Nanobody substitutions at the surface of RsfS

The target is ribosomal silencing factor RsfS from Candidatus Kinetoplastibacterium: MCIDKLQQNIIEILEDLKSQDIVILDTKSNTILFDKMIITTSSSNRHGRAIATNLYKTKNKLNKSIKIEGVENGDWIIVDLEDIVVHIMQKDYRDLYDLESLWNK

The starting nanobody, numbered sequentially rather than by an antibody scheme, is: QVQLVESGGALVQPGGSLRLSCAASGFTFDDVVIRWYRQAPGKEREWVAGMLTISGLISYEDSVKGRFTISRDDARNTVYLQMNSLKPEDTAVYYCNVTKGKKYWGQGTQVTVSS

In silico complex, binder last:
Amino acid sequence: MCIDKLQQNIIEILEDLKSQDIVILDTKSNTILFDKMIITTSSSNRHGRAIATNLYKTKNKLNKSIKIEGVENGDWIIVDLEDIVVHIMQKDYRDLYDLESLWNK
Amino acid sequence: QVQLVESGGALVQPGGSLRLSCAASGFTFDDVVIRWYRQAPGKEREWVAGMLTISGLISYEDSVKGRFTISRDDARNTVYLQMNSLKPEDTAVYYCNVTKGKKYWGQGTQVTVSS
Repeated sequence: MCIDKLQQNIIEILEDLKSQDIVILDTKSNTILFDKMIITTSSSNRHGRAIATNLYKTKNKLNKSIKIEGVENGDWIIVDLEDIVVHIMQKDYRDLYDLESLWNK
Repeated sequence: QVQLVESGGALVQPGGSLRLSCAASGFTFDDVVIRWYRQAPGKEREWVAGMLTISGLISYEDSVKGRFTISRDDARNTVYLQMNSLKPEDTAVYYCNVTKGKKYWGQGTQVTVSS
């Protein structure tokens, strides 16, 4: 599956689950480990875990190995889909870590 | 108790190199955001470089890109900023900042680039 189609599938899941403030960042100039990072806001730990679970359930459809790391009791969940890494963060954690400021667009 | 200590600042001639260190105690760099800032006299603090450690993502401010390199040594619990091809405009106090549940700052280390 090409990265644009993978991105589209991920975005559809995030939108269907009502995650907020989806940001897509091109990381090719910043790392060789993956090509894109997606950051989105969850409304609760339960909501964040539901998003991560739904992304995981699509691994065969996406034809990807998926790893999930649940940082700080679900406040910041990282879903590694090889070419794309998804960060699911509650608002206060997203504001504190400010991952977007690390990007040089 | 969390503590960050910068070191390695010095007086150096233009074109020279320095390596700054930021040693951490009280936590590890497993899942943090590391940022280097600098502040020249009479100016606001500006971002220089950053690293998201969980993914190895690294970014640089445009004026230092290609000259500065951020890295880390987990065994020493230390982050580095390798600064090459130094210019007078790089003169500043350099600060290490780490975000892990909250923001932590070091005391700063003075870099002076002067002929």

All structures and effects on binding described here come from computer prediction, not from laboratory measurement.

1. Problem: Can the Gly50→Arg, Ser59→Tyr variant out-bind the starting sequence in the prediction? Solution: No, it falls far short. In CDR2, Gly50 only grazes the target's Leu102, while Ser59 rests against that leucine and hydrogen-bonds to its backbone. The variant cannot be placed reliably, so its contacts are unknown. The larger side chains may not fit, but their effects cannot be separated here. The starting sequence remains the parent sequence, the best so far.

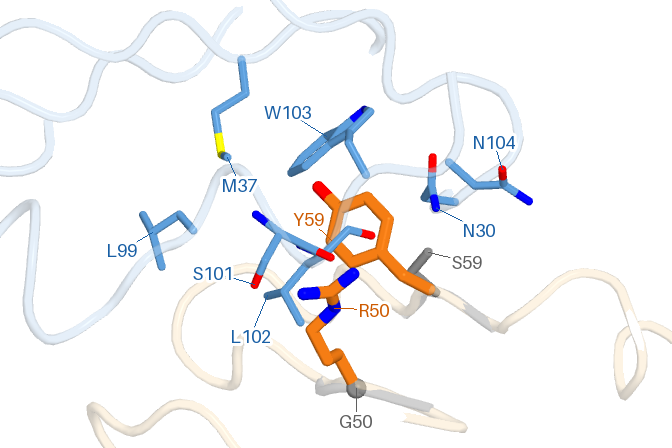
Gly50→Arg and Ser59→Tyr laid onto the parent's pose near target Asn30, Leu102 and Trp103, with old side chains gray, new ones orange and target residues blue. Each close-up shows one of several predicted models, with close polar atoms joined by dashes; the text follows the consensus of the predictions, so the two can differ.

2. Problem: Is it true, as a colleague thinks, that Asp31→Lys weakens predicted binding relative to the parent sequence? Solution: No, it strengthens it. Asp31 in CDR1 hardly reaches the target's Trp76 and Tyr97. Lysine lies against Trp76 and hydrogen-bonds to its backbone, probably helped by its longer reach and its ability to donate a hydrogen bond. The binder's Ser59 also gains a bond to target Asn30. Lys31 is carried forward.

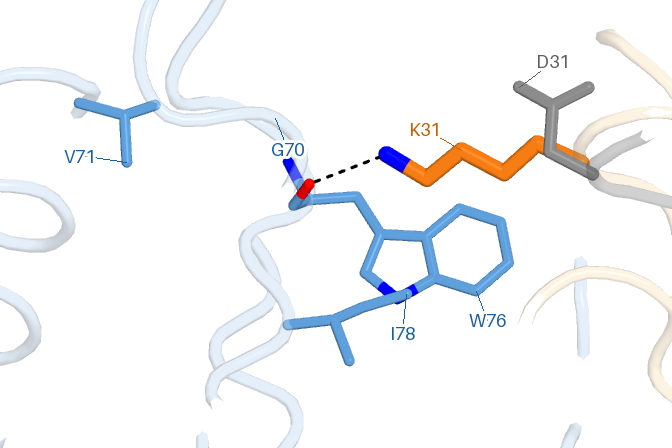
Asp31→Lys beside target Gly70, Val71, Trp76 and Ile78.

3. Problem: How does the Arg35→Gly variant fare against the parent sequence? Solution: Its predicted binding is far worse. Arg35 in CDR1 hydrogen-bonds to the target's Ser101 and to the backbone of Tyr97 and Asp98. Glycine makes no lasting contact. Arginine's guanidinium group can serve several acceptors at once, which likely makes it an anchor, and it stays.

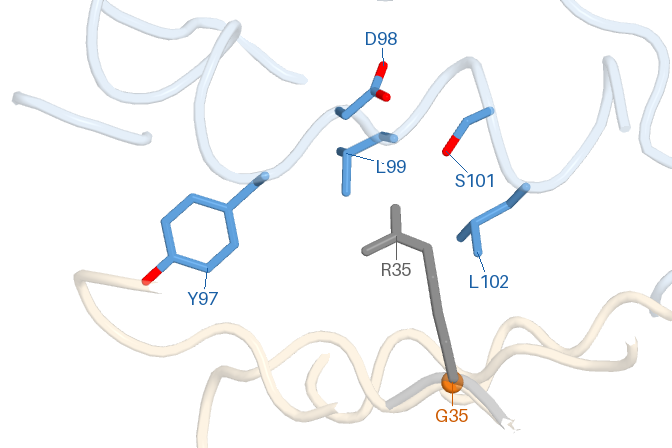
Arg35→Gly beside target Tyr97, Asp98 and Ser101.

4. Problem: How does Ser59→Tyr alone compare with the parent sequence in predicted affinity? Solution: It falls far below. Serine's hydrogen bonds to the target's Asn30 and Leu102 give way to tyrosine contacts with Asn30, Leu102, Trp103 and Lys105, and the binder's Glu61 also meets that lysine. Touching more of the target is evidently not enough, and the rigid ring may be too bulky here. The substitution is dropped.

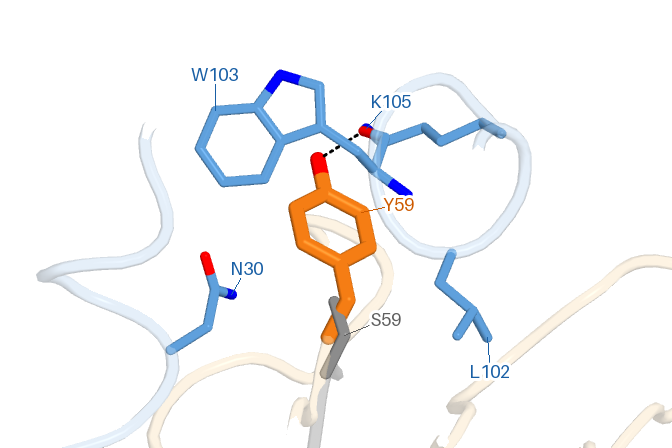
Ser59→Tyr among target Asn30, Leu102, Trp103 and Lys105.

5. Problem: Does the pair Gly56→Asn and Ile58→Lys compromise predicted binding relative to the parent sequence? Solution: No, it is an improvement. In CDR2, Gly56 only brushes the target's Thr31, whereas Asn56 hydrogen-bonds to it through the main chain. Lys58 keeps isoleucine's backbone bonding to target Asn30, though the binder's Ser59 loses its bond to that residue. Replacing a flexible glycine may steady the loop, but neither substitution can claim the gain alone. Both are carried forward.

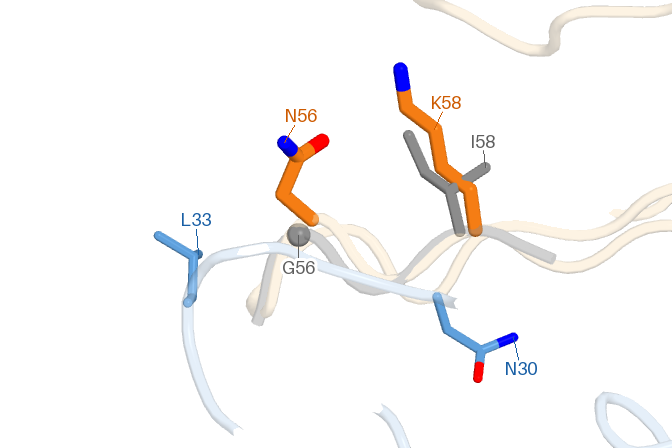
Gly56→Asn and Ile58→Lys near target Asn30 and Leu33.

6. Problem: Can the Ser55→Leu, Ser59→Ile variant out-bind the parent sequence? Solution: Yes, it is predicted to. In CDR2, Ser55 touches the target's Phe34, and leucine reaches Val85 as well. Ile59 trades serine's hydrogen bond to target Leu102 for contacts with Asn30, Leu102 and Trp103. Both sites are largely hydrophobic, so burying aliphatic side chains plausibly pays. Elsewhere, the binder's Lys31 gains a salt bridge to target Glu69, while its Asn56 loses the bond to target Thr31. Both substitutions join the parent sequence.

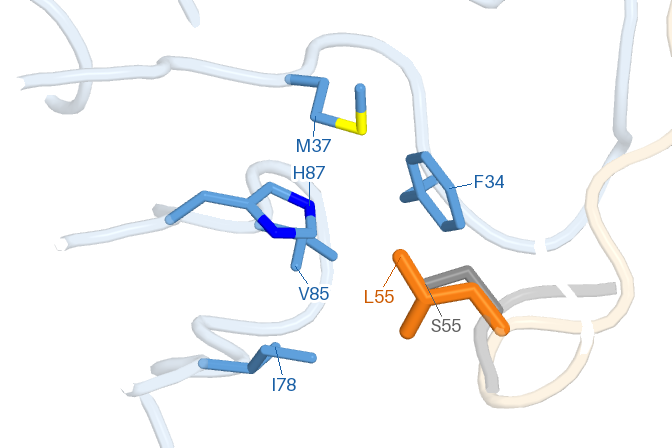
Ser55→Leu among target Phe34, Met37, Ile78, Val85 and His87.

7. Problem: Is a colleague right to expect the Val33→Ile variant to bind more poorly than the parent sequence? Solution: Yes, the prediction agrees. Val33 in CDR1 sits against the target's Tyr97. Isoleucine keeps that contact and adds target Leu99, but the binder's framework Trp47 loses touch with target Leu102. The extra carbon may nudge an already snug interface out of position. Valine stays.

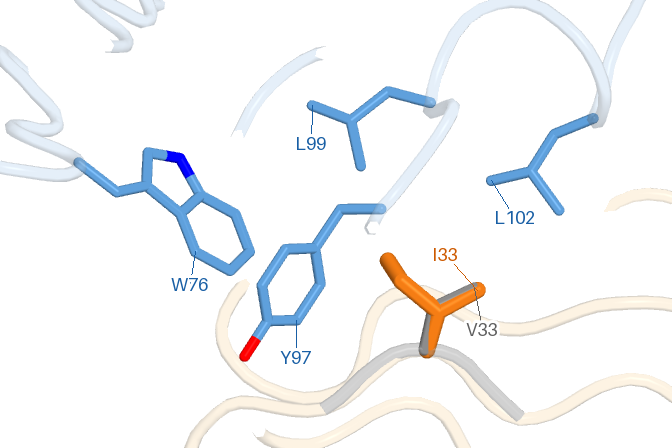
Val33→Ile beside target Trp76, Tyr97, Leu99 and Leu102.

8. Problem: Briefly, how does the Arg35→Ser, Ile59→Ser variant fare against the parent sequence? Solution: It fares far worse in the prediction. Ser35 appears too short to replace arginine's bonds to the target's Tyr97, Asp98 and Ser101, and the binder's Val33 slips off Tyr97. Ser59 regains its bond to the backbone of target Leu102 but gives up isoleucine's contacts with Asn30 and Trp103. Given variant 3, losing arginine could explain much of the drop, though position 59 may contribute. Neither substitution is kept.

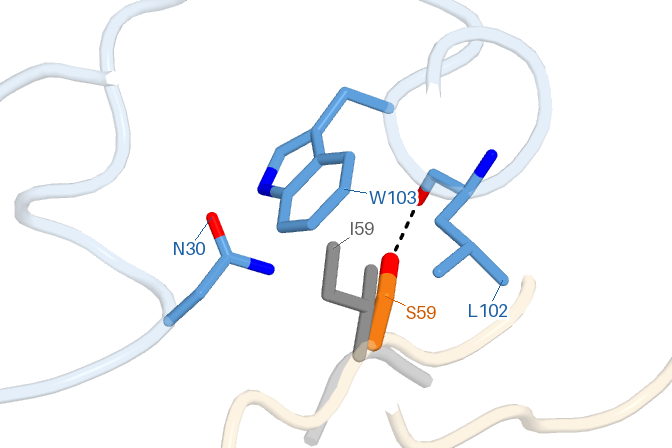
Ile59→Ser beside target Asn30, Leu102 and Trp103.

9. Problem: Where does the Ile59→Leu, Lys100→Phe variant stand against the parent sequence in predicted affinity? Solution: The two match closely. Leu59 meets the target's Asn30, Leu102 and Trp103 just as isoleucine does. In CDR3, position 100 only skims target Tyr97 with either side chain, and the binder's Lys103 picks up target Leu96. Position 59 seems to accept either aliphatic isomer, while the added ring finds little to do. The parent sequence is unchanged.

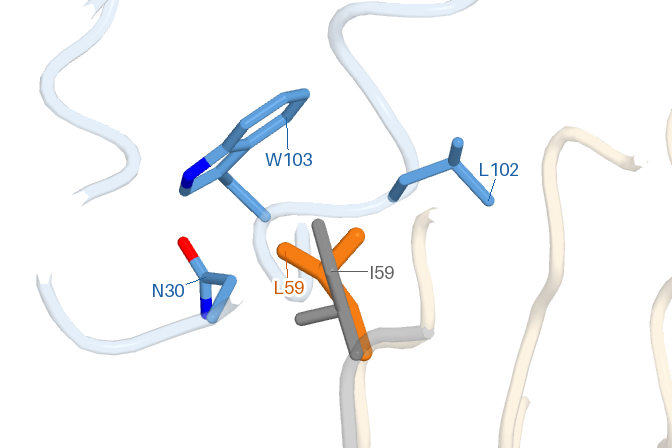
Ile59→Leu beside target Asn30, Leu102 and Trp103.

10. Problem: Do Leu55→Ile and Gly101→Pro together compromise predicted binding relative to the parent sequence? Solution: Yes, severely. Ile55 still touches the target's Phe34 and Val85. In CDR3, Pro101 leans on target Leu96 and Tyr97 but loses glycine's backbone hydrogen bond to Tyr97, as might be expected of a residue with no amide hydrogen. The binder's Lys31 also parts from target Glu69, and its Val33 from Tyr97. Either substitution could be responsible, and both are dropped.

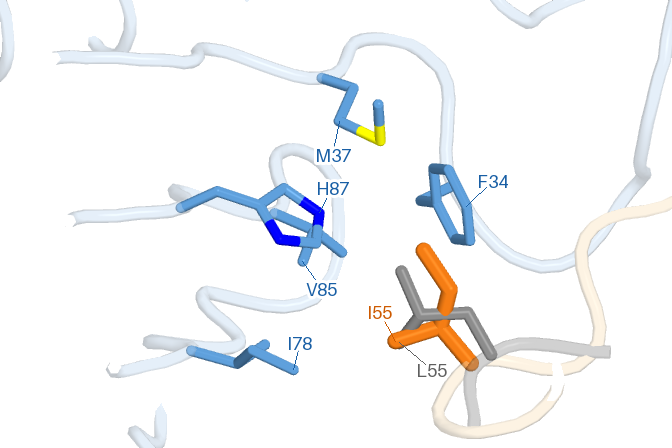
Leu55→Ile among target Phe34, Met37, Ile78, Val85 and His87.

11. Problem: Can the Arg35→Lys, Thr99→Tyr variant out-bind the parent sequence? Solution: No, it is predicted to trail far behind. Lys35 keeps the positive charge but bonds to the backbone of the target's Ser101 and Asn104, leaving Tyr97 and Asp98. In CDR3, Thr99 nestles against target Leu96 and Tyr97, whereas tyrosine meets Leu96 and Asp98. Despite some new hydrophobic contacts elsewhere, the binder's Lys31 loses its bonds to target Glu69 and Trp76. Charge alone may not replace arginine's geometry, but the tyrosine clouds that inference. Neither is kept.

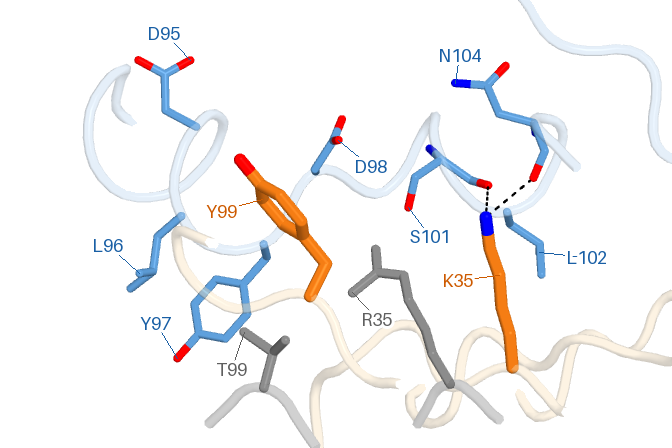
Arg35→Lys and Thr99→Tyr near target Leu96, Tyr97, Asp98, Ser101 and Asn104.

12. Problem: A colleague expects Thr99→Met to bind more poorly than the parent sequence; does the prediction agree? Solution: Yes, by a wide margin. Methionine keeps threonine's contact with the target's Tyr97 but loses Leu96, which the binder's Lys103 now touches. This modest change hardly explains so large a drop, although a compact, branched residue may fit here better than a long, flexible one. Threonine stays.

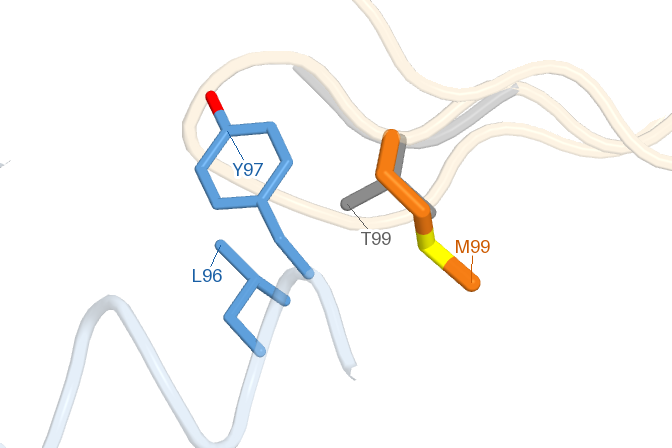
Thr99→Met beside target Leu96 and Tyr97.

13. Problem: In short, how does the Lys58→His, Thr99→Met variant fare against the parent sequence? Solution: Its modelled binding is much weaker. Position 58 now makes only glancing contact with the target's Asn30, whether as lysine or histidine. Met99 again loses target Leu96, and the binder's Lys31 loses its salt bridge to target Glu69. Methionine alone causes a large drop, so little can be concluded about histidine. Both are discarded.

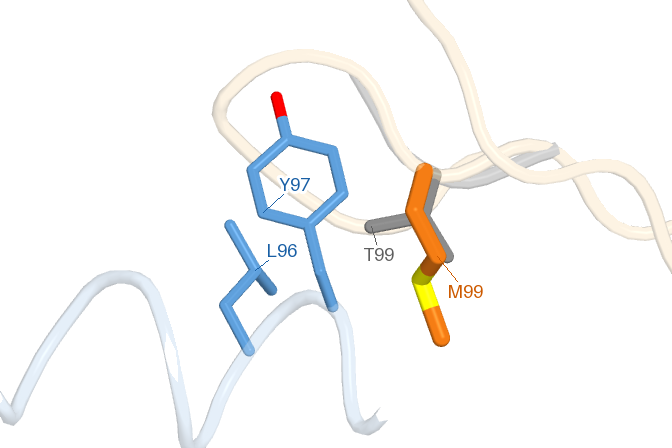
Thr99→Met, as modelled in this variant, beside target Leu96 and Tyr97.

14. Problem: How does Leu55→Ser compare with the parent sequence in predicted affinity? Solution: It falls well short. Serine still touches the target's Phe34 but cannot reach Val85, and the bridge from binder Lys31 to target Glu69 disappears. This single reversal shows that leucine matters in the parent sequence, probably by filling the hydrophobic site and holding a pose that suits the salt bridge. Leucine stays.

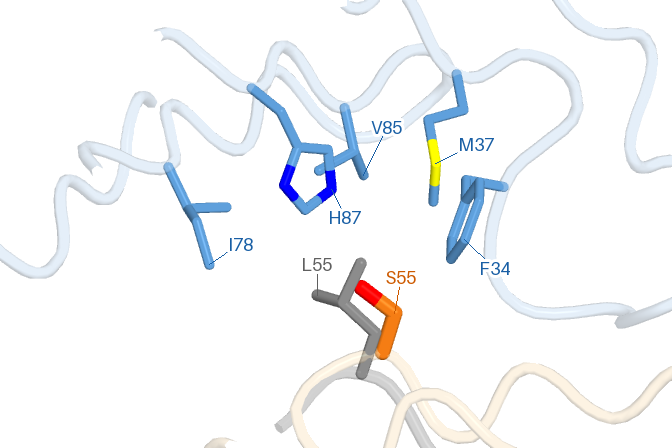
Leu55→Ser among target Phe34, Met37, Ile78, Val85 and His87.

15. Problem: Does the pair Lys58→Gln and Gly101→Arg compromise predicted binding relative to the parent sequence? Solution: No, it comes out about even. Gln58, like lysine, scarcely meets the target's Asn30. Arg101 preserves the backbone hydrogen bond to target Tyr97 and adds a bond to Tyr93, while the binder's Leu57 loses target Met37. Position 101 apparently has room for a large side chain when its backbone can still bond. With no clear gain, the parent sequence stands.

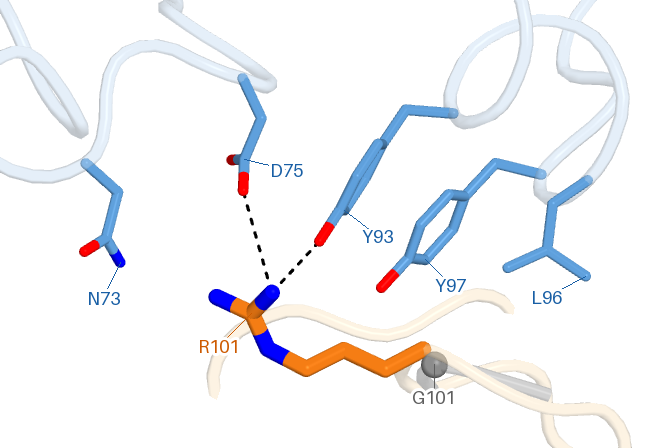
Gly101→Arg near target Tyr93, Leu96 and Tyr97.

16. Problem: Can the Ile54→Leu, Leu55→Arg variant out-bind the parent sequence? Solution: No, its predicted binding is far weaker. In CDR2, Leu54 keeps isoleucine's contact with the target's Ile78 but loses Glu69. Arg55 stays on target Phe34 and forms a salt bridge with Asp80, but leaves Val85. The bridge from binder Lys31 to target Glu69 also breaks. The new ion pair seems a poor trade for the old fit, though the two substitutions are not separated. Neither is kept.

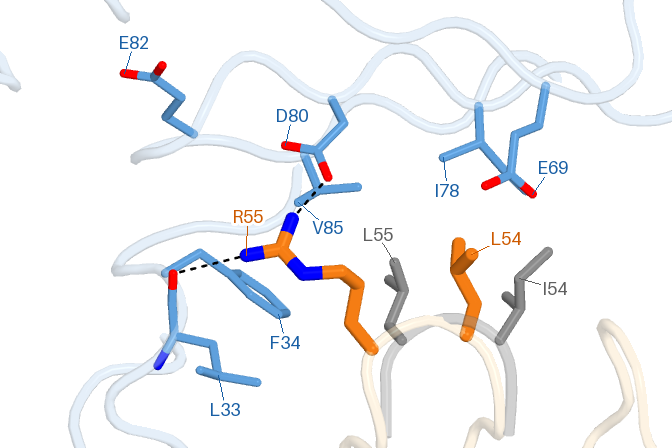
Ile54→Leu and Leu55→Arg near target Phe34, Glu69, Ile78, Asp80 and Val85.

17. Problem: Is it true, as a colleague suspects, that the Leu55→Ile, Ile59→Val variant binds more poorly than the parent sequence? Solution: Yes, the prediction puts it far lower. Ile55 still meets the target's Phe34 and Val85, and Val59 still meets Asn30, Leu102 and Trp103, so the local contacts do not explain the result. However, the binder's Lys31 and Ile54 both lose target Glu69. Branching nearer the backbone at 55, or a smaller residue at 59, may shift the pose. Both are dropped.

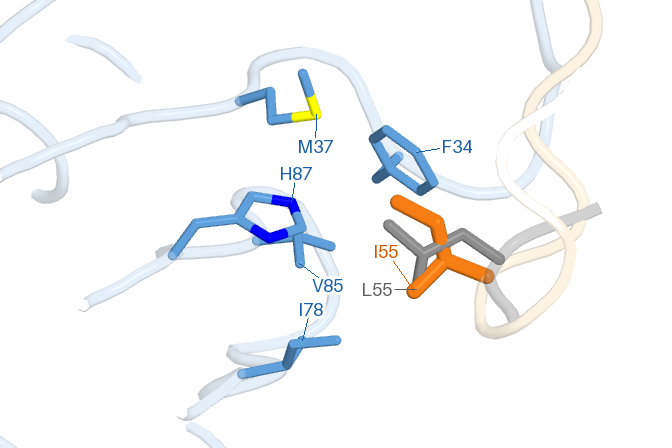
Leu55→Ile, as modelled in this variant, among target Phe34, Ile78 and Val85.

The best design overall is variant 6, which carries Asp31→Lys, Ser55→Leu, Gly56→Asn, Ile58→Lys and Ser59→Ile. Its interface is modelled with confidence, and it is predicted to bind far better than the start.

Its sequence is: QVQLVESGGALVQPGGSLRLSCAASGFTFDKVVIRWYRQAPGKEREWVAGMLTILNLKIYEDSVKGRFTISRDDARNTVYLQMNSLKPEDTAVYYCNVTKGKKYWGQGTQVTVSS

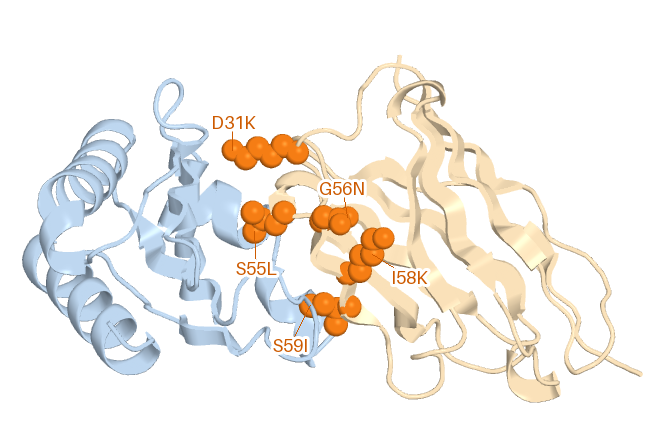
The whole final complex, with the target pale blue, the binder pale orange and side chains that differ from the start as orange spheres.

What, then, does RsfS want from a binder? In CDR1, the predictions favor Arg35 as a hydrogen-bond donor to the target's Tyr97, Asp98 and Ser101, and a small Val33 against Tyr97. They also favor Lys31, lying along target Trp76 and pairing with Glu69. Every variant that loses this salt bridge is predicted to bind far worse, although keeping it is no guarantee.

In CDR2, they favor aliphatic side chains: Leu55 against the target's Phe34 and Val85, and isoleucine or leucine at 59 against Leu102 and Trp103. The binder's Leu52, Ile54, Leu57 and framework Trp47 complete this hydrophobic surface, though none is tested alone. In CDR3, they favor a compact Thr99 against target Leu96 and Tyr97, with a residue at 101 whose backbone can bond to Tyr97. Binder positions 58 and 100 appear more permissive.

The predictions argue against removing Arg35, enlarging Val33 or Thr99, and placing serine at 55 or tyrosine at 59. Isoleucine or arginine at 55 and proline at 101 are also suspect, though each appears only alongside another substitution.